Student: How does a binder grip a surface where greasy side chains, exposed backbone and charged groups lie side by side? That is the problem posed by U6 snRNA-associated Sm-like protein LSm1 from Chlorophyta.

Target: MAAVPLGAGAGAPPAPPQLDYPPPGTALVEELDKKLLIQLRDGRKIIGVLRSFDQFANLVLEEAVERIIVGAQYSDIPLGMYLLRGENLVLMGQLDPNHEAPPGMRLVAEPVIREALRAEREEARLRGTMRARFDFLEME

Starting minibinder, 67 residues: NNLGFYIFFNGDFVYVKDSEENKKFYKQAKKEIKKLKKEGKTEDAEILEMVLEVMEEYFGEELKDLQ

Predicted starting complex, target first:
Amino acid sequence: MAAVPLGAGAGAPPAPPQLDYPPPGTALVEELDKKLLIQLRDGRKIIGVLRSFDQFANLVLEEAVERIIVGAQYSDIPLGMYLLRGENLVLMGQLDPNHEAPPGMRLVAEPVIREALRAEREEARLRGTMRARFDFLEME
Amino acid sequence: NNLGFYIFFNGDFVYVKDSEENKKFYKQAKKEIKKLKKEGKTEDAEILEMVLEVMEEYFGEELKDLQ
């Protein structure tokens, strides 16, 4: 008897067997008319009210905003009615109406958050360079 | 409050339903991030890091012992 071939895909986390896996469009019916937080692949956070969806999780949101968070500061930038492509979704969940912003965060104006975002990105770029130097000392 | 959410990762659509599944997912994802970086799959690792960041922002108290 020939040996059974072993295709070894190492691990994505196993889906638990008792999780309900309806098609995405079916699951999203329960989310209609609810305010959702959506994390996109490009790093943006979108918040808006779900008004429609299709089987590919393409979404139409109303009263949508882009939420920009830097440190303890945030700002919500209006987008209005906004279409999201399902392929760009990373995470989607209902916002708690009593805790729309994470605890301890302070609302600031758009110019303030934009400058903070630029500063954070510049620090991360420089820290990536500095971190590579220090990682040499730690990894070895 | 119901804090379930949907995760879209590696072509999978997974609903994480309650706080025990949140903790389990968090632990597994931290391990998976290290593995993905070791395999050179930086984009996938960054996507999971975004998920964990959102979880820490909104569920941080629940997850503090795992951070």
């Amino acid at each position: 008897m020939a040996a059974v071939p072993l295709g070894a895909g190492a691990g994505a986390p196993p889906a638990p067997p008792q999780l309900d896996y309806p098609p995405p469009g079916t699951a999203l019916v329960e989310e209609l008319d609810k305010k959702l937080l959506i994390q996109l692949r490009d790093g943006r956070k979108i918040i808006g009210v779900l008004r429609s969806f299709d089987q590919f999780a393409n979404l139409v949101l109303e009263e949508a905003v882009e939420r920009i968070i830097v440190g303890a500061q945030y700002s919500d930038i209006p987008l209005g009615m906004y279409l999201l492509r399902g392929e760009n979704l990373v995470l989607m969940g209902q916002l708690d109406p009593n805790h729309e912003a994470p605890p301890g965060m302070r609302l600031v104006a758009e110019p303030v958050i934009r400058e903070a975002l630029r500063a954070e990105r510049e620090e991360a770029r420089l820290r990536g360079t500095m971190r590579a130097r220090f990682d040499f000392l730690e990894m070895e | 409050n119901n804090l379930g959410f949907y995760i879209f990762f590696n072509g999978d659509f997974v609903y994480v339903k309650d706080s025990e599944e949140n903790k389990k997912f968090y632990k597994q994802a931290k391990k998976e991030i290290k593995k993905l970086k070791k395999e050179g799959k930086t984009e996938d690792a960054e996507i999971l890091e975004m998920v964990l960041e959102v979880m820490e922002e909104y569920f941080g108290e629940e997850l503090k012992d795992l951070q």

Tutor: Nothing here has been made or tested; structures and binding effects are all predicted. The binder's first strand pairs with the target's backbone at Val90 and Met92, while its second helix lies over the target's Gln39, Arg41 and Leu91. Each candidate mutates the baseline, the best binder so far.

Student: Which binds more tightly, the baseline or a candidate with leucine in place of Phe5 and aspartate in place of Glu57?

Tutor: The baseline, by prediction. Phe5 rests on the target's Leu91, and Glu57 forms a salt bridge with its Lys45. The candidate has no reliable placement. Both replacements may lack reach, but their effects cannot be separated.

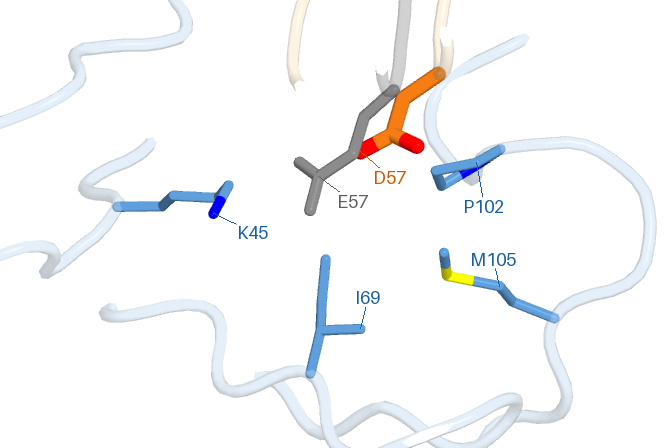
Aspartate in place of Glu57 near target Lys45 and Pro102, with the old side chain gray, the new one orange and target residues blue. The close-ups each come from a single predicted structure, whose polar contacts are dashed; the discussion ignores those that don't recur across predictions.

Student: Do phenylalanine in place of Asn1 and lysine in place of Glu21 weaken or strengthen the grip?

Tutor: They weaken the modelled grip, leaving the pose uncertain. Neither original residue touches the target steadily, so contacts don't explain it.

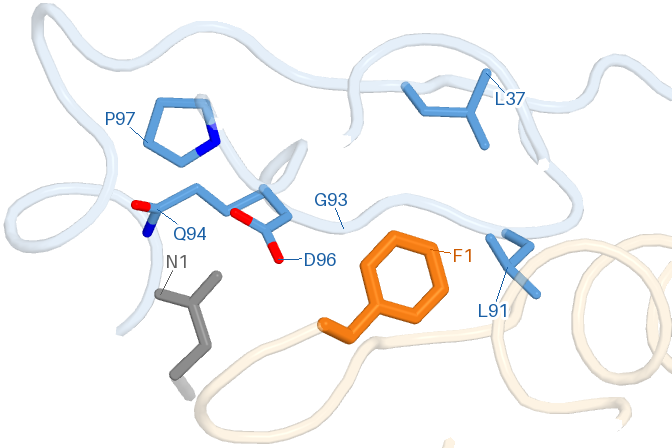
Phenylalanine in place of Asn1, overlaid on the earlier pose, with target Leu37, Leu91 and Gln94.

Student: What follows from lysine in place of Gly4?

Tutor: Reduced predicted binding, with no dependable pose. This loop glycine grazes the target's Gly93 and Gln94; perhaps its smallness or flexibility matters.

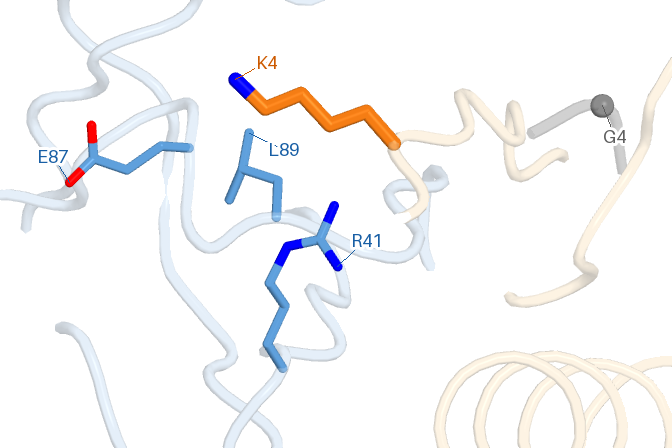
Lysine in place of Gly4, overlaid on the earlier pose, with target Arg41, Glu87 and Leu89.

Student: Do phenylalanine in place of Ile7 and aspartate in place of Glu57 reduce affinity?

Tutor: Yes, computed affinity falls, and the placement becomes doubtful. Ile7 only brushes the target's Val90. A ring might crowd the paired strand, or the shorter acid might miss the target's Lys45.

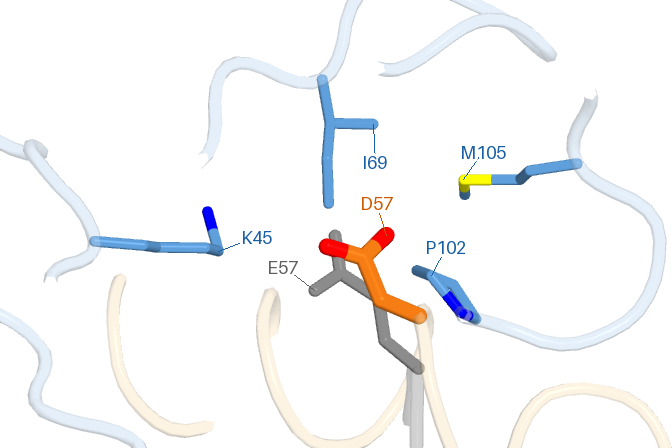
Aspartate in place of Glu57, with target Lys45, Ile69 and Pro102.

Student: Should I expect a boost from tryptophan in place of Glu32?

Tutor: No, expect a decline, without a convincing pose. Glu32, on the first helix, hardly meets the target's Gly11, so contacts offer little explanation.

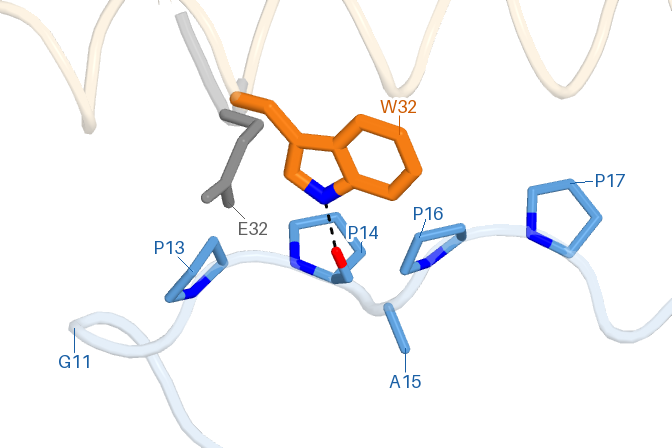
Tryptophan in place of Glu32, with target Gly11, Pro13 and Pro14.

Student: Does leucine in place of Met50 reduce binding?

Tutor: Yes, in the prediction, and no clear pose emerges. Met50 lies against the target's Gln39, Arg41 and Gly43. Branched leucine may fit this particular arrangement less well than flexible methionine.

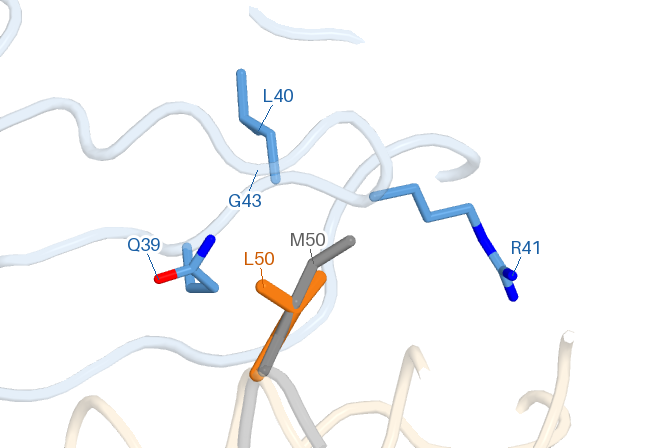
Leucine in place of Met50, with target Gln39, Arg41 and Gly43.

Student: Which holds tighter, methionine in place of Phe8 or the baseline?

Tutor: The baseline is predicted to. Phe8 pairs its backbone with the target's Val90 and covers its Leu89, Val90 and Met92. The candidate finds no trustworthy pose, suggesting that this greasy patch prefers a broad ring.

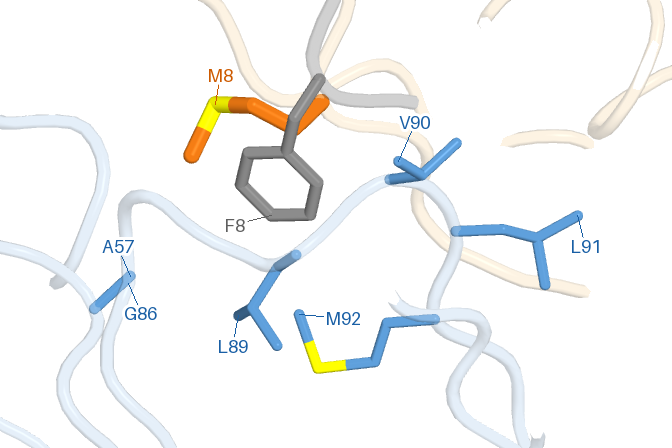
Methionine in place of Phe8, with target Leu89, Val90 and Met92.

Student: Does aspartate in place of Ile47 weaken or strengthen the grip?

Tutor: It greatly strengthens the predicted grip. Ile47, on the second helix, presses against the target's Arg41 and Val90; aspartate instead forms a salt bridge with Arg41, probably a better partner for that positive charge.

The pose also shifts. The binder's Phe8 gains the target's Ala57 and Leu91, and Phe13 gains its Leu28. The binder's Tyr6 stops packing against the target's Ala27, and Tyr58 loses its hold on the target's Arg67 and Pro102. This candidate becomes the baseline.

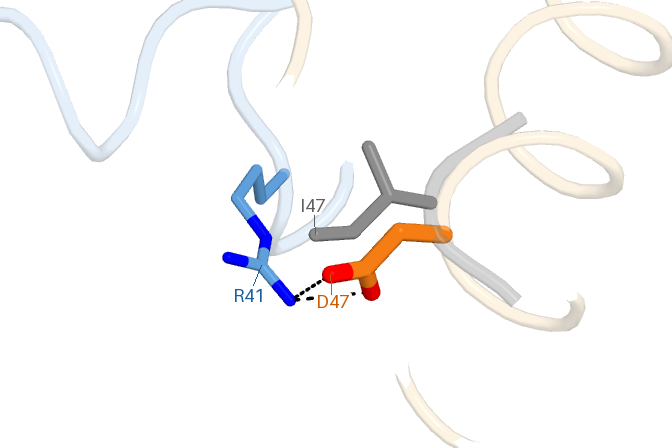
Aspartate in place of Ile47, with the old binder overlaid on the new pose beside target Arg41.

Student: What follows from arginine in place of Met50 and methionine in place of Phe59?

Tutor: Sharply reduced predicted binding, with no reliable placement. Met50 now touches the target's Arg41 and Val90, so arginine could bring like charges together. Phe59 only skims the target's Leu91, though its replacement may contribute.

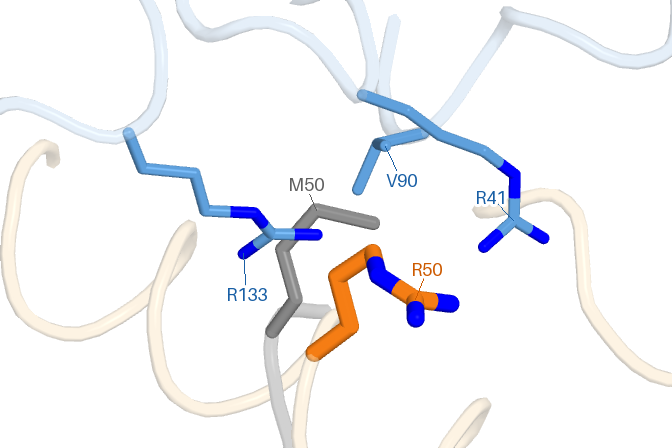
Arginine in place of Met50, with target Arg41, Val90 and Arg133.

Student: Do lysine in place of Phe5 and proline in place of Val14 reduce affinity?

Tutor: Yes, modelled affinity drops steeply, and the pose is uncertain. Lysine puts charge where a ring covers the target's Leu91. Val14 has no steady target contact, but proline could disrupt the binder's second strand. Either might be responsible.

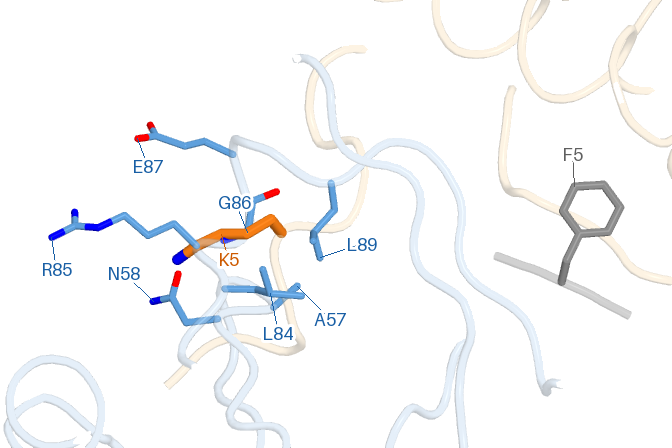
Lysine in place of Phe5, overlaid on the earlier pose, with target Ala57, Arg85 and Leu89.

Student: Should I expect a boost from glutamine in place of Tyr15?

Tutor: No, expect a large decline. Tyr15 has no steady target contact, and glutamine just grazes the target's Ala27. But the pose shifts: the binder's Tyr6 regains packing with Ala27, while Phe8 loses the target's Ala57, Leu91 and Met92. The harm may therefore be indirect.

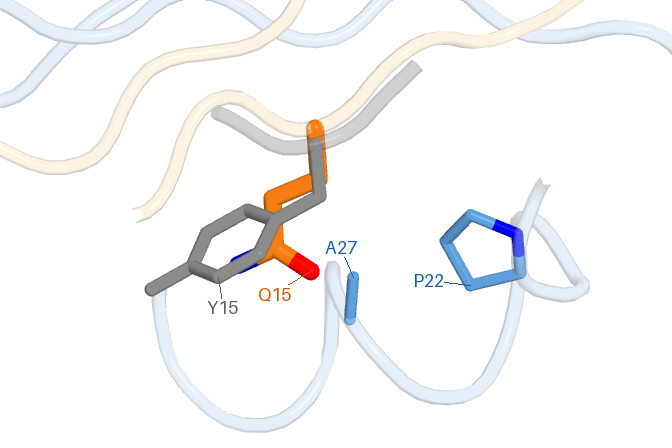
Glutamine in place of Tyr15, with the old binder overlaid on the new pose beside target Pro22 and Ala27.

Student: Do methionine in place of Phe13 and isoleucine in place of Val16 reduce binding?

Tutor: No, predicted binding increases. Met13 keeps phenylalanine's contact with the target's Leu28, adds its Leu6, and pairs with its Val4 backbone. Position 16 has no steady contact either way. As the pose shifts, the binder's Ile7 gains the target's Leu91, and Phe8 leaves its Ala57. Flexible methionine may make room for the target's N-terminal stretch, but neither mutation is isolated. Both enter the baseline.

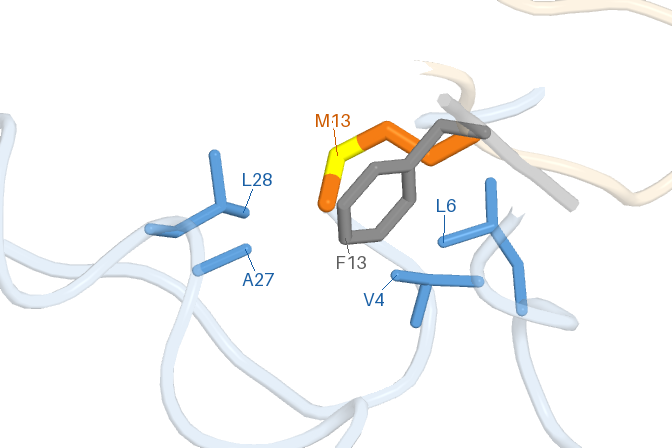
Methionine in place of Phe13, with the old binder overlaid on the new pose beside target Val4, Leu6 and Leu28.

Student: Which binds more tightly, valine in place of Ile7 or the baseline?

Tutor: Neither; the predictions look equivalent. Both branched side chains touch the target's Leu91, so the extra carbon seems dispensable. The baseline stays.

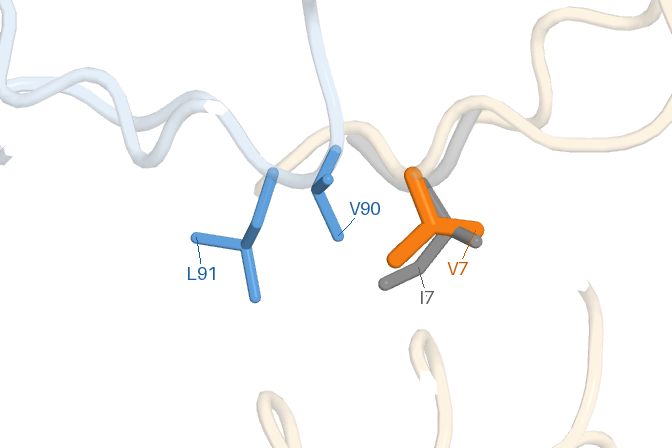
Valine in place of Ile7, with target Val90 and Leu91.

Student: Do isoleucine in place of Val14 and glutamine in place of Tyr15 weaken or strengthen the grip?

Tutor: Neither; the modelled grip is essentially unchanged, though the pose shifts. Isoleucine keeps the contacts that Val14 now makes with the target's Met1 and Ala3. Glutamine gives up tyrosine's packing on the target's Tyr21 and only brushes its Met1 and Ala2. Its earlier cost apparently depends on the surrounding residues. Neither mutation is kept.

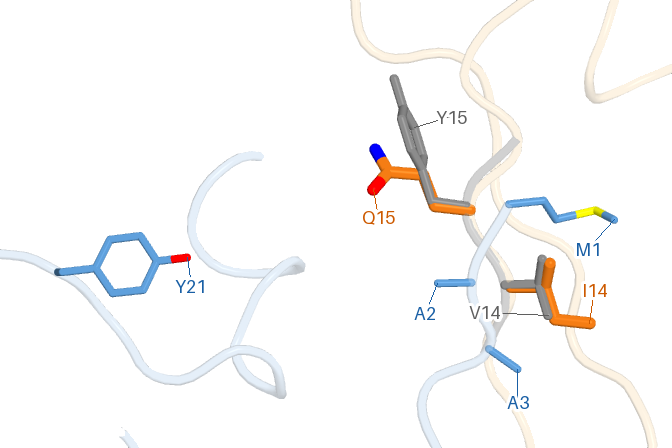
Isoleucine in place of Val14 and glutamine in place of Tyr15, with target Met1, Ala3 and Tyr21.

Student: What follows from leucine in place of Met50 on this baseline?

Tutor: About the same predicted binding, so methionine stays. Leucine retains the target's Arg41 but loses its Val90 and Arg133. Perhaps the interface gained since the start now cushions this mutation.

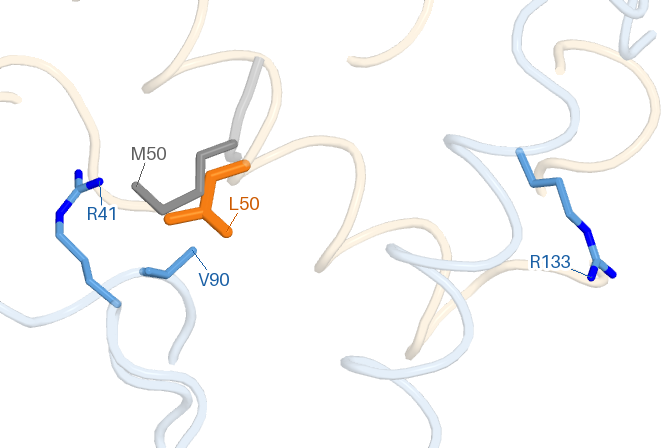
Leucine in place of Met50, with target Arg41, Val90 and Arg133.

Student: Does glutamine in place of Glu21 reduce affinity?

Tutor: No, computed affinity seems steady. Neither residue has a lasting target contact. The binder's Tyr6 loses its hydrogen bond to the target's Ala27 backbone, at no evident cost. Glu21 remains.

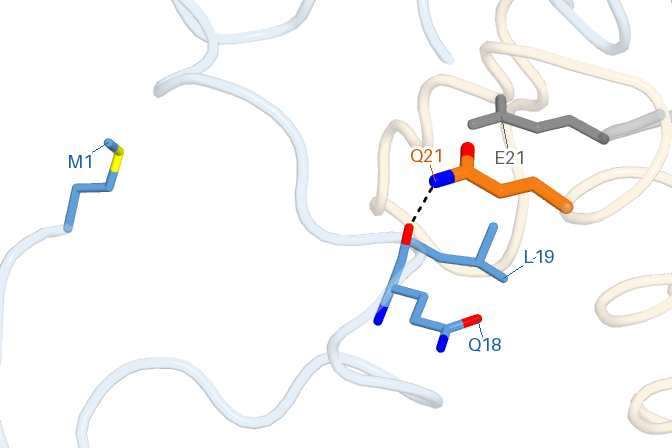
Glutamine in place of Glu21, with target Met1, Gln18 and Leu19.

Student: Should I expect a boost from aspartate in place of Glu53?

Tutor: No, expect little change. The shorter acid loses glutamate's salt bridge with the target's Arg133, suggesting that this pairing adds little. The baseline stands.

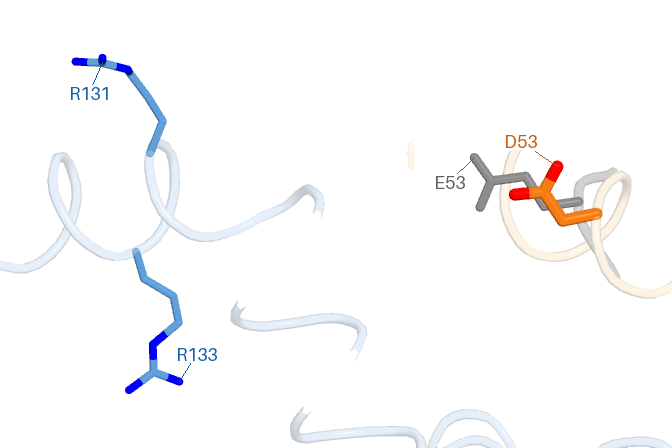
Aspartate in place of Glu53, with target Arg131 and Arg133.

Student: Which design is best overall?

Tutor: The one with Met13, Ile16 and Asp47, predicted to bind far better than the start, with a confidently modelled interface.

Final binder: NNLGFYIFFNGDMVYIKDSEENKKFYKQAKKEIKKLKKEGKTEDAEDLEMVLEVMEEYFGEELKDLQ

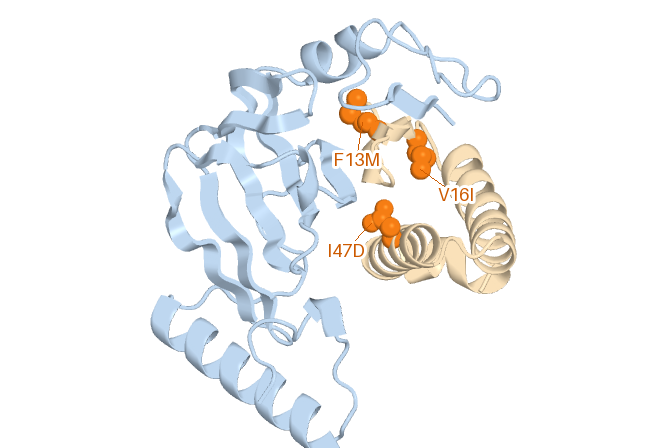
The whole final complex, with the target pale blue, the binder pale orange and side chains differing from the start as orange spheres.

Student: What does this target want from a binder?

Tutor: The predictions favor a strand paired with the target's Val90 and Met92, carrying aromatic binder residues at 5, 6 and 8 and a branched hydrophobe at 7. On the helix, they favor aspartate at 47 facing the target's Arg41, the largest gain, and an uncharged, greasy residue at 50. The binder's Val54 and Tyr58 cover the target's Leu91, and Glu57 meets its Lys45. Met13, introduced with Ile16, engages the target's N-terminal stretch.

They disfavor lysine at binder position 4, tryptophan at 32, losing the ring at 8 and, depending on context, glutamine at 15 or leucine at 50. Positive charge at 5 or 50, proline at 14 and a shorter acid at 57 also look risky, though each appears only alongside another mutation.